Engineer: The target is bL28, a protein of the large ribosomal subunit. Its site combines a helix with neighbouring strands and loops.

Target sequence: MSRRCELTGIGPMVGHNVSHSNIKTKRRFLPALSPATLQSESLGQSFKLRISNAALRTLDFKGGLDTFLLGAKDEQLSPRALKIKAQVKAKAKAAAQAA

Starting nanobody: EVQLVESGGGVVQPGGSLRLSCAASGFTSSFRREYWYRQAAGIERELIASIIGRHITNYVDSVKGRFTISRDNSENTMYLQMNSLRAEDTGLYYCASRELDDYTPDEDAPLYWGQGTLVTVSS

Predicted starting complex, target first:
């Protein structure tokens, strides 16, 4: 089971540097994940994702899934989020061309 | 100490509206998952709506389009606007909450509960 945020891809630290010998220290670096159903207004769809609480805070600040995805750099997104972003971008392009 | 206090319940005719409130105090964090549950007689308590922060809302299908959850951070108060009420909406309505910390274990269940406010929809 992957313990990675399905929005930003953030997960357990890989290759964490070894000055930390305490197992409790390693657990403090695991991101908390929360299940959330996120609605895309442009797609008319909902997506059920397990998302880090940090990413949820950012998404809430941006005011929604579409705004978050369009404003994020591709490097900041998980593969699943990139697929959703591509759909949102395609919808926005189609809407602009129809206008 | 964390406290949640519901208000706004009452008796209303079918098709009517009510607005429930949940006043929260004692939390150390404003970033929380907050919930409305309801319990009809003889049935287990059911989740009907939730909100994360101010903008991330979810509803069960039976209330979608009729109920709106919202939150006012300046008053530390969550609301449930209930429109087009039906007899089957009758029940005891609970607010619930949990803090969302960056490094807690994966959990989405409420940690804190209010005492409930009764909503009766009858003609």
């Amino acid at each position: 089971m992957s313990r990675r945020c399905e929005l930003t891809g953030i997960g357990p630290m890989v290759g964490h540097n070894v000055s930390h010998s305490n197992i409790k220290t390693k657990r403090r670096f695991l991101p908390a994940l929360s299940p959330a159903t996120l609605q895309s207004e442009s797609l008319g769809q909902s997506f059920k994702l397990r998302i880090s609480n940090a990413a949820l805070r950012t998404l809430d600040f941006k005011g929604g899934l579409d705004t978050f995805l369009l404003g994020a750099k591709d490097e900041q997104l998980s593969p699943r989020a990139l697929k959703i972003k591509a759909q949102v971008k395609a919808k926005a392009k189609a809407a602009a061309q129809a206008a | 100490e964390v406290q949640l206090v519901e208000s706004g319940g009452g008796v209303v005719q079918p098709g009517g509206s009510l607005r429930l409130s949940c006043a929260a105090s004692g939390f150390t964090s404003s970033f929380r998952r907050e919930y409305w549950y309801r319990q009809a007689a003889g049935i287990e308590r059911e989740l009907i709506a939730s909100i994360i922060g101010r903008h991330i809302t979810n509803y069960v299908d039976s209330v979608k389009g009729r109920f709106t959850i919202s939150r006012d951070n300046s008053e530390n108060t969550m609301y449930l606007q209930m429109n087009s009420l039906r007899a089957e909406d009758t029940g005891l309505y609970y607010c619930a909450s949990r803090e969302l910390d960056d490094y807690t274990p994966d959990e989405d269940a409420p940690l804190y509960w209010g005492q409930g406010t009764l909503v009766t929809v009858s003609s």

Analyst: The target's helix presents Asn53, Leu56, Arg57, Leu59 and Asp60, beside a strand running from Leu33 to Gln39. Numbering is sequential along each chain, with no antibody scheme. All structures and outcomes here are computed, not measured. Each variant is built on the baseline, the best design so far, and replaces it only if predicted to be better.

Engineer: How do I52L and H55S, in CDR2, alter the interaction with the target?

Analyst: The predicted interaction is greatly diminished. In the baseline, binder Ile52 rests on target Leu56, while binder His55 lies against target Gly63 and hydrogen-bonds through its backbone to Asp60. The variant has no reliable pose, and neither substitution can be blamed alone.

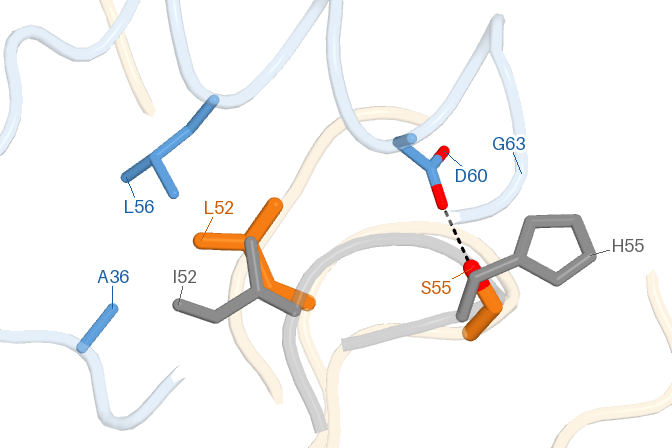
I52L and H55S, with old side chains gray, new ones orange, and target Ala36, Leu56, Asp60 and Gly63 blue. Only one of the repeated predictions is pictured each time, with dashes for its possible hydrogen bonds; a bond that most other predictions lack is treated as absent in the text.

Engineer: Do F31I and N58I reduce affinity?

Analyst: Yes, predicted affinity falls. Binder Phe31, in CDR1, covers target Leu56, Arg57 and Asp60, and binder Asn58 hydrogen-bonds to the backbone of target Thr37. Isoleucine offers neither an aromatic face nor a polar amide, so either loss could matter, but the new placement is uncertain.

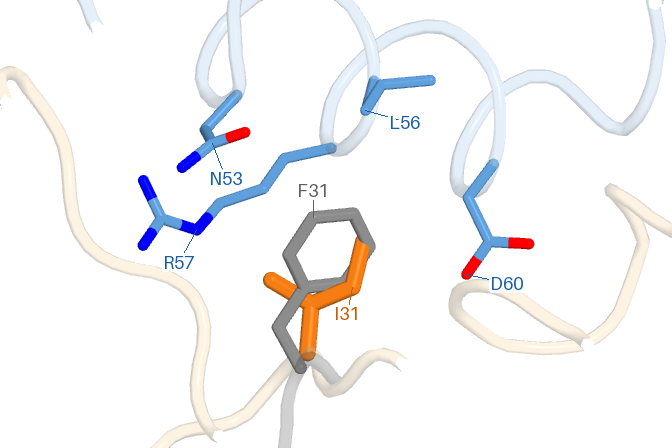
F31I beside target Asn53, Leu56, Arg57 and Asp60.

Engineer: Good or bad for binding: G53S?

Analyst: Very bad, by prediction. Gly53 in CDR2 only grazes target Asp60, and the serine variant cannot be placed with confidence. The loop may need glycine's small size or backbone freedom.

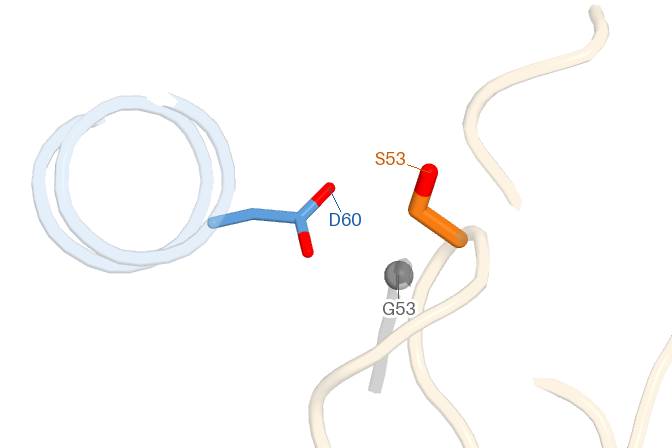
G53S beside target Asp60.

Engineer: Is F31D an upgrade over the baseline?

Analyst: No, it is a predicted downgrade, with no dependable pose. A carboxylate replaces the ring lying on the target helix, and probably suits neither hydrophobic Leu56 nor acidic Asp60 there, despite the nearby Arg57.

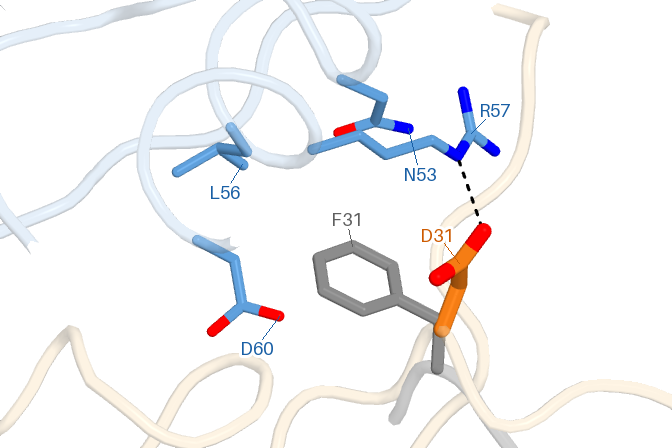
F31D with target Asn53, Leu56, Arg57 and Asp60.

Engineer: Should G53E with D102N keep, gain or lose binding?

Analyst: It is expected to lose binding. Asp102 in CDR3 forms a salt bridge with target Arg57 and a backbone-to-backbone hydrogen bond with Ala32. Asparagine removes that charge, while glutamate replaces the glycine near target Asp60. Either could hurt, but no trustworthy pose emerges.

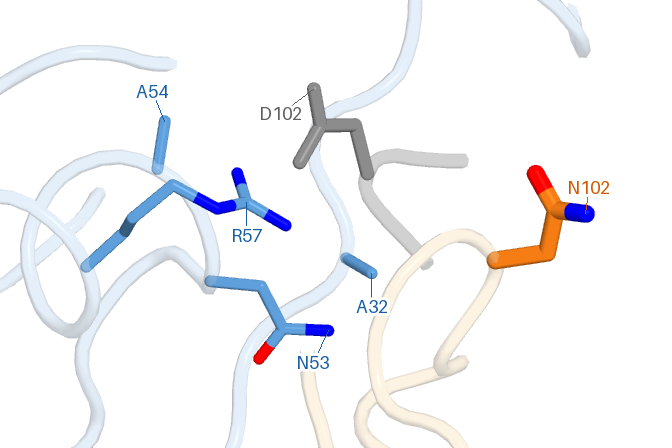
D102N overlaid on the earlier design's pose, with target Ala32, Asn53, Ala54 and Arg57.

Engineer: What do H55Y and T104D do to the interaction?

Analyst: They weaken it in the prediction, so the starting design remains the baseline. Tyrosine adds bulk where binder His55 meets target Asp60 and Gly63. Aspartate adds charge where binder Thr104 brushes target Ala32 and Asn53. With the variant's placement unresolved, the cause stays open.

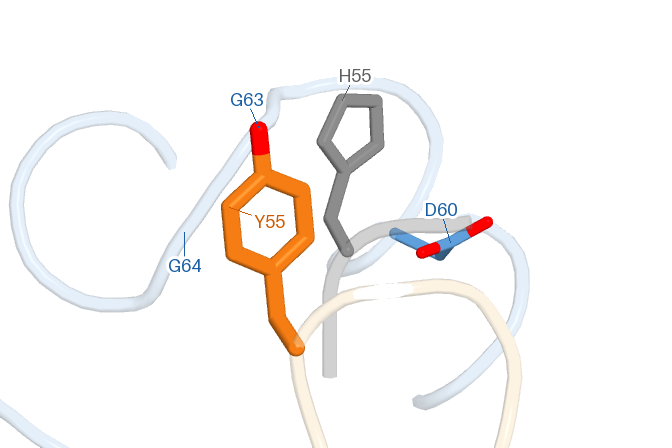
H55Y near target Asp60, Gly63 and Gly64.

Engineer: Does D106L reduce affinity?

Analyst: No, predicted affinity rises, and this becomes the baseline. Binder Asp106 forms salt bridges with target Arg3 and Arg50 and touches Leu33. Leucine instead sits against target Ser34 and Leu56, with a hydrogen bond from its backbone to Ser34.

Nearby, binder Thr104 gains a backbone hydrogen bond to target Asn53, and binder Pro105 meets target Ala32. Binder Arg33 loses its bond to target Pro35, and binder Ile52 and Asn58 lose packing. The new seating of CDR3 apparently outweighs these losses and the salt bridges.

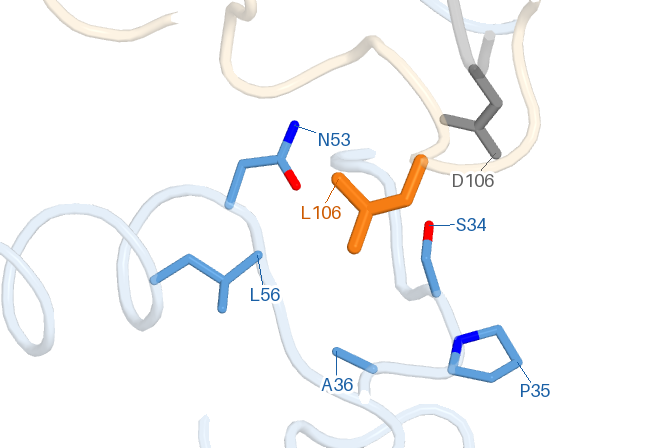
D106L, with the old binder overlaid on the new pose, near target Ser34, Pro35, Ala36, Asn53 and Leu56.

Engineer: Good or bad: I52R with Y103Q?

Analyst: Very bad for predicted binding, with no reliable pose. Binder Tyr103 lies along target Arg28 through Pro31, a surface glutamine may cover poorly. Arginine also brings a long, charged side chain to where binder Ile52 skims target Leu56 and Asp60. Their effects cannot be separated.

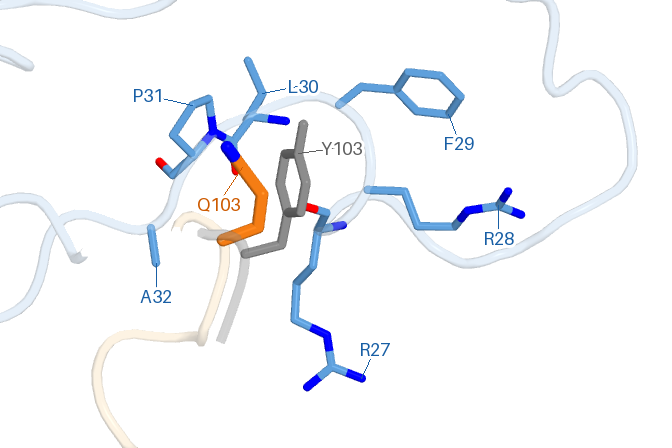
Y103Q overlaid on the earlier design's pose, with target Arg27 through Ala32.

Engineer: Is F31W with L106S an upgrade?

Analyst: Yes, a predicted upgrade, and both carry forward. Binder Phe31 contacts target Leu56 and Arg57, and the larger tryptophan reaches Asp60 too. Binder Ser106 gives up leucine's packing but keeps the backbone bond to target Ser34, suggesting a hydrophobic side chain is dispensable there.

The pose also shifts. Binder Arg33 and His55 gain hydrogen bonds to the backbones of target Pro35 and Asp60, respectively, while binder Asp102 loses its bond to target Ala32. Neither substitution earns sole credit.

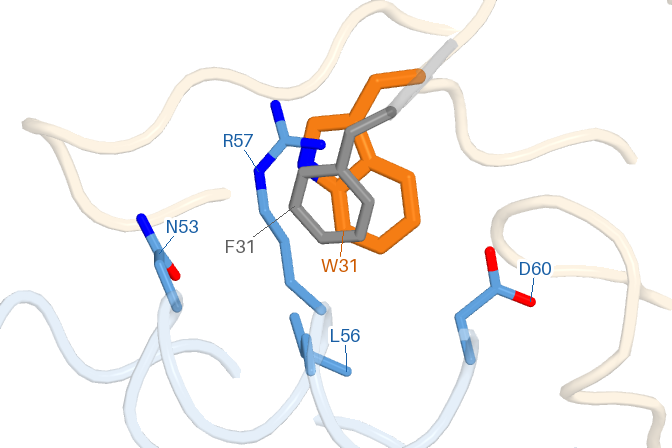
F31W beside target Asn53, Leu56, Arg57 and Asp60.

Engineer: Is I56L with Y59F expected to keep, gain or lose binding?

Analyst: It is expected to gain, and becomes the baseline. Binder residue 56 still rests on target Leu59 and Asp60, though it no longer touches the target's own Leu56. Binder residue 59 keeps its backbone bond to target Gln39, which needs no tyrosine hydroxyl. These contacts do not explain the gain.

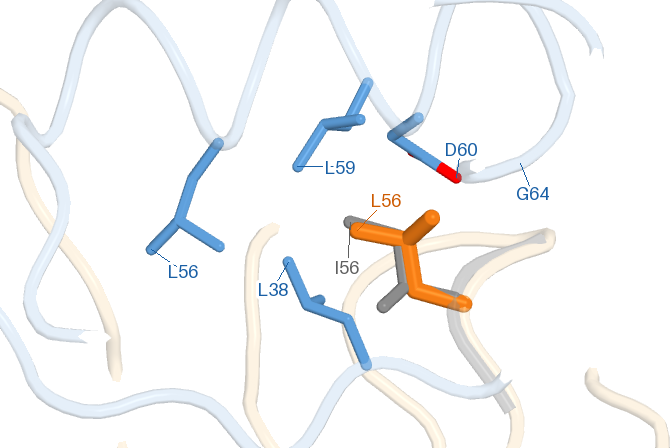
I56L among target Leu38, Leu56, Leu59, Asp60 and Gly64.

Engineer: How do W31F and L56I alter the interaction?

Analyst: The modelled interaction is diminished. Both restored residues touch the same target residues as those they replace. Elsewhere, binder Ile52 loses its packing on target Leu56, binder Phe59 loses its bond to target Gln39, and binder Asn58 trades its bond to target Ser46 for bonds to Thr37 and Gln39. Tryptophan and leucine, which stay, may together seat the binder better.

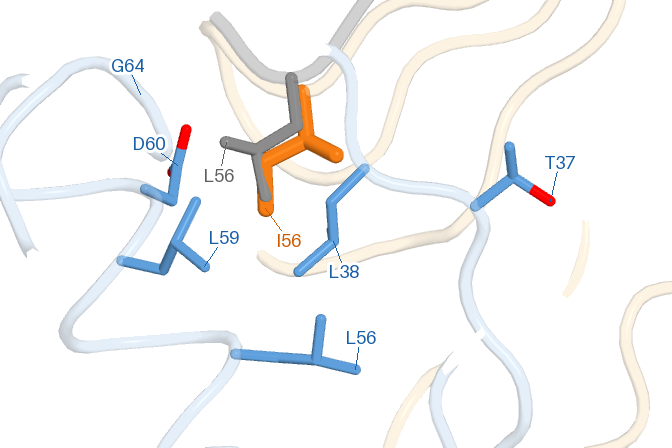
L56I among target Thr37, Leu38, Leu56, Leu59 and Asp60.

Engineer: Does H55N reduce affinity?

Analyst: No, predicted affinity is about steady, and the baseline keeps histidine. Asparagine preserves the contact with target Gly63 and the backbone-mediated bonds with Asp60. The bond between the histidine and aspartate side chains disappears, so it seems dispensable.

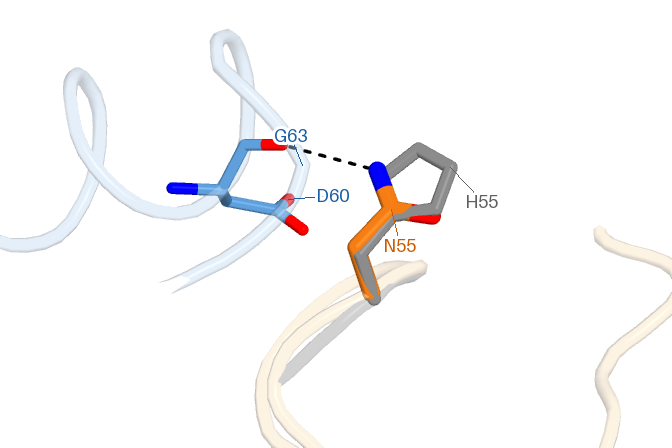
H55N beside target Asp60 and Gly63.

Engineer: Good or bad: G53D with F59L?

Analyst: Very bad, as modelled. Where glycine hardly reaches target Asp60, binder Asp53 presses against it, bringing two negative charges together. Binder Leu59 keeps the backbone bond to target Gln39. Repulsion is the likelier cause, though the pair does not isolate it.

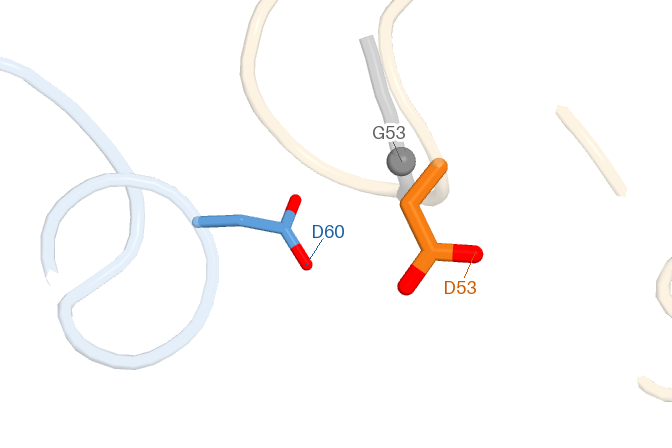
G53D next to target Asp60.

Engineer: Is L56F with D108S an upgrade?

Analyst: No, it is a large predicted downgrade. Binder Leu56 fits against target Leu59 and Asp60, and binder Asp108 against target Pro35. Phenylalanine might crowd the helix and serine might fall short of the proline, but there is no credible pose to confirm either.

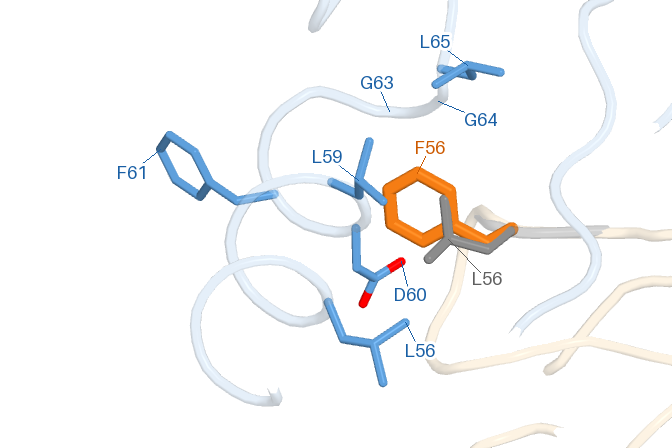
L56F overlaid on the earlier design's pose, near target Leu56, Leu59, Asp60 and Gly64.

Engineer: Should N58D keep, gain or lose binding?

Analyst: It is expected to lose binding. Aspartate, like asparagine, touches target Thr37 and hydrogen-bonds to Ser46, but neighbouring binder Phe59 loses its backbone bond to target Gln39. Since the shape hardly changes, this spot seems to prefer a neutral amide.

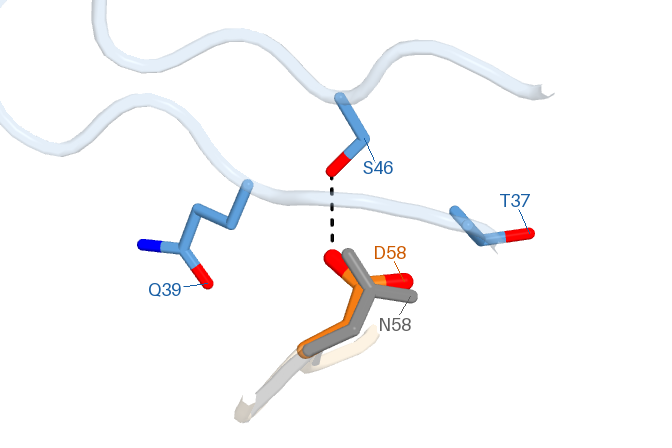
N58D with target Thr37, Gln39 and Ser46.

Engineer: What does G53A do to the interaction?

Analyst: It diminishes the predicted interaction. Alanine makes fuller contact with target Asp60 than glycine does, while binder Trp31 loses its contact there. Even a methyl group seems to disturb the fit, consistent with every variant lacking this glycine faring worse.

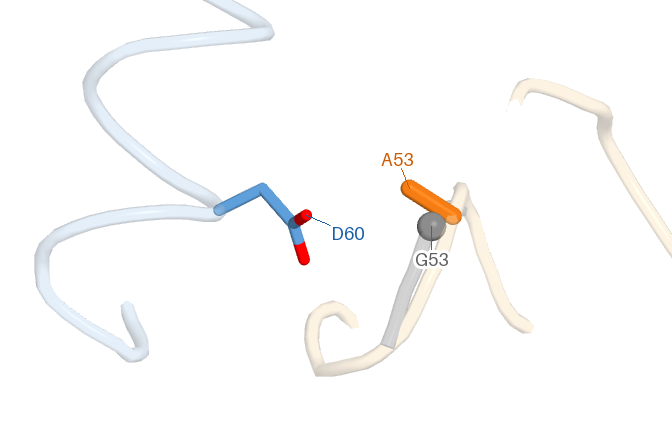
G53A beside target Asp60.

Engineer: Do F59Q and D108I reduce affinity?

Analyst: Yes, predicted affinity drops sharply. Binder Gln59 bonds to target Gln39 through its side chain instead of its backbone. Binder Ile108 loses aspartate's contact with target Pro35 and finds no stable replacement. Binder Arg33 and His55 also lose hydrogen bonds to target Pro35 and Asp60, respectively. New contacts in CDR2 apparently fail to compensate, and either substitution could be responsible.

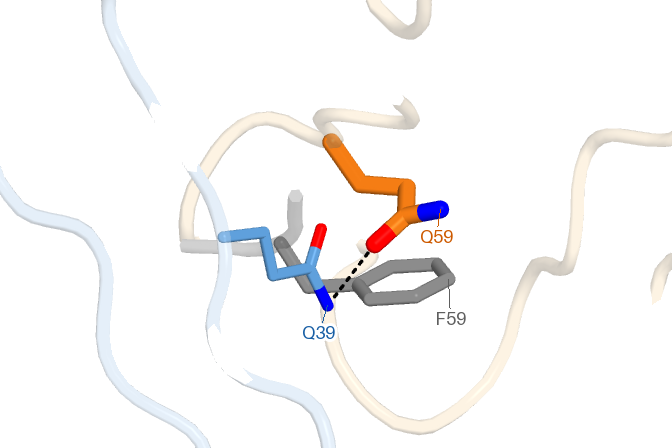
F59Q beside target Gln39.

Engineer: Which design is best overall?

Analyst: The one carrying F31W, I56L, Y59F and D106S relative to the start. Its predicted binding is far better, and its interface is modelled with confidence.

Final sequence: EVQLVESGGGVVQPGGSLRLSCAASGFTSSWRREYWYRQAAGIERELIASIIGRHLTNFVDSVKGRFTISRDNSENTMYLQMNSLRAEDTGLYYCASRELDDYTPSEDAPLYWGQGTLVTVSS

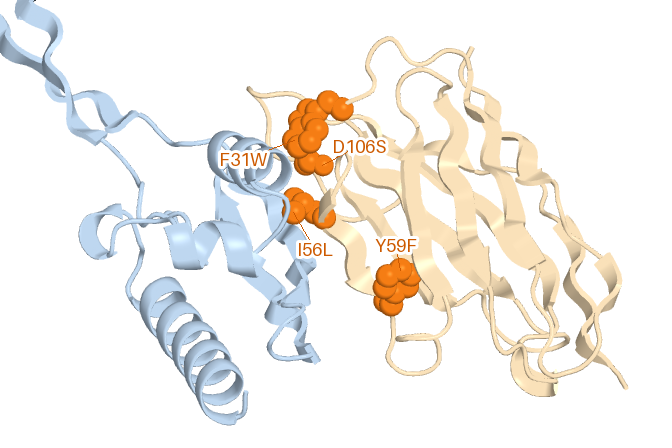
The final complex, with the target pale blue, the binder pale orange and side chains that differ from the start as orange spheres.

Engineer: What does this target want from a binder?

Analyst: The predictions favor hydrophobic cover for the target helix: a broad aromatic at binder position 31, and aliphatic side chains at 52 and 56. Trp31, Ile52 and Leu56 are the best combination seen. Around target Asp60, they favor binder Gly53, backbone bonds from Arg54 and His55, and either histidine or asparagine at 55.

Along the target strands, the favored binder uses Arg33, a neutral Asn58, Asp108 and the backbones of Phe59 and Ser106. Leucine also serves at 106. Binder Asp102 pairs with target Arg57, and the CDR3 backbone bonds to target Asn53.

The predictions argue against replacing binder Gly53 and against aspartate at 31, 58 or 106. Substitutions at 52 or 108, and phenylalanine at 56, also call for caution, though that evidence comes only from paired changes.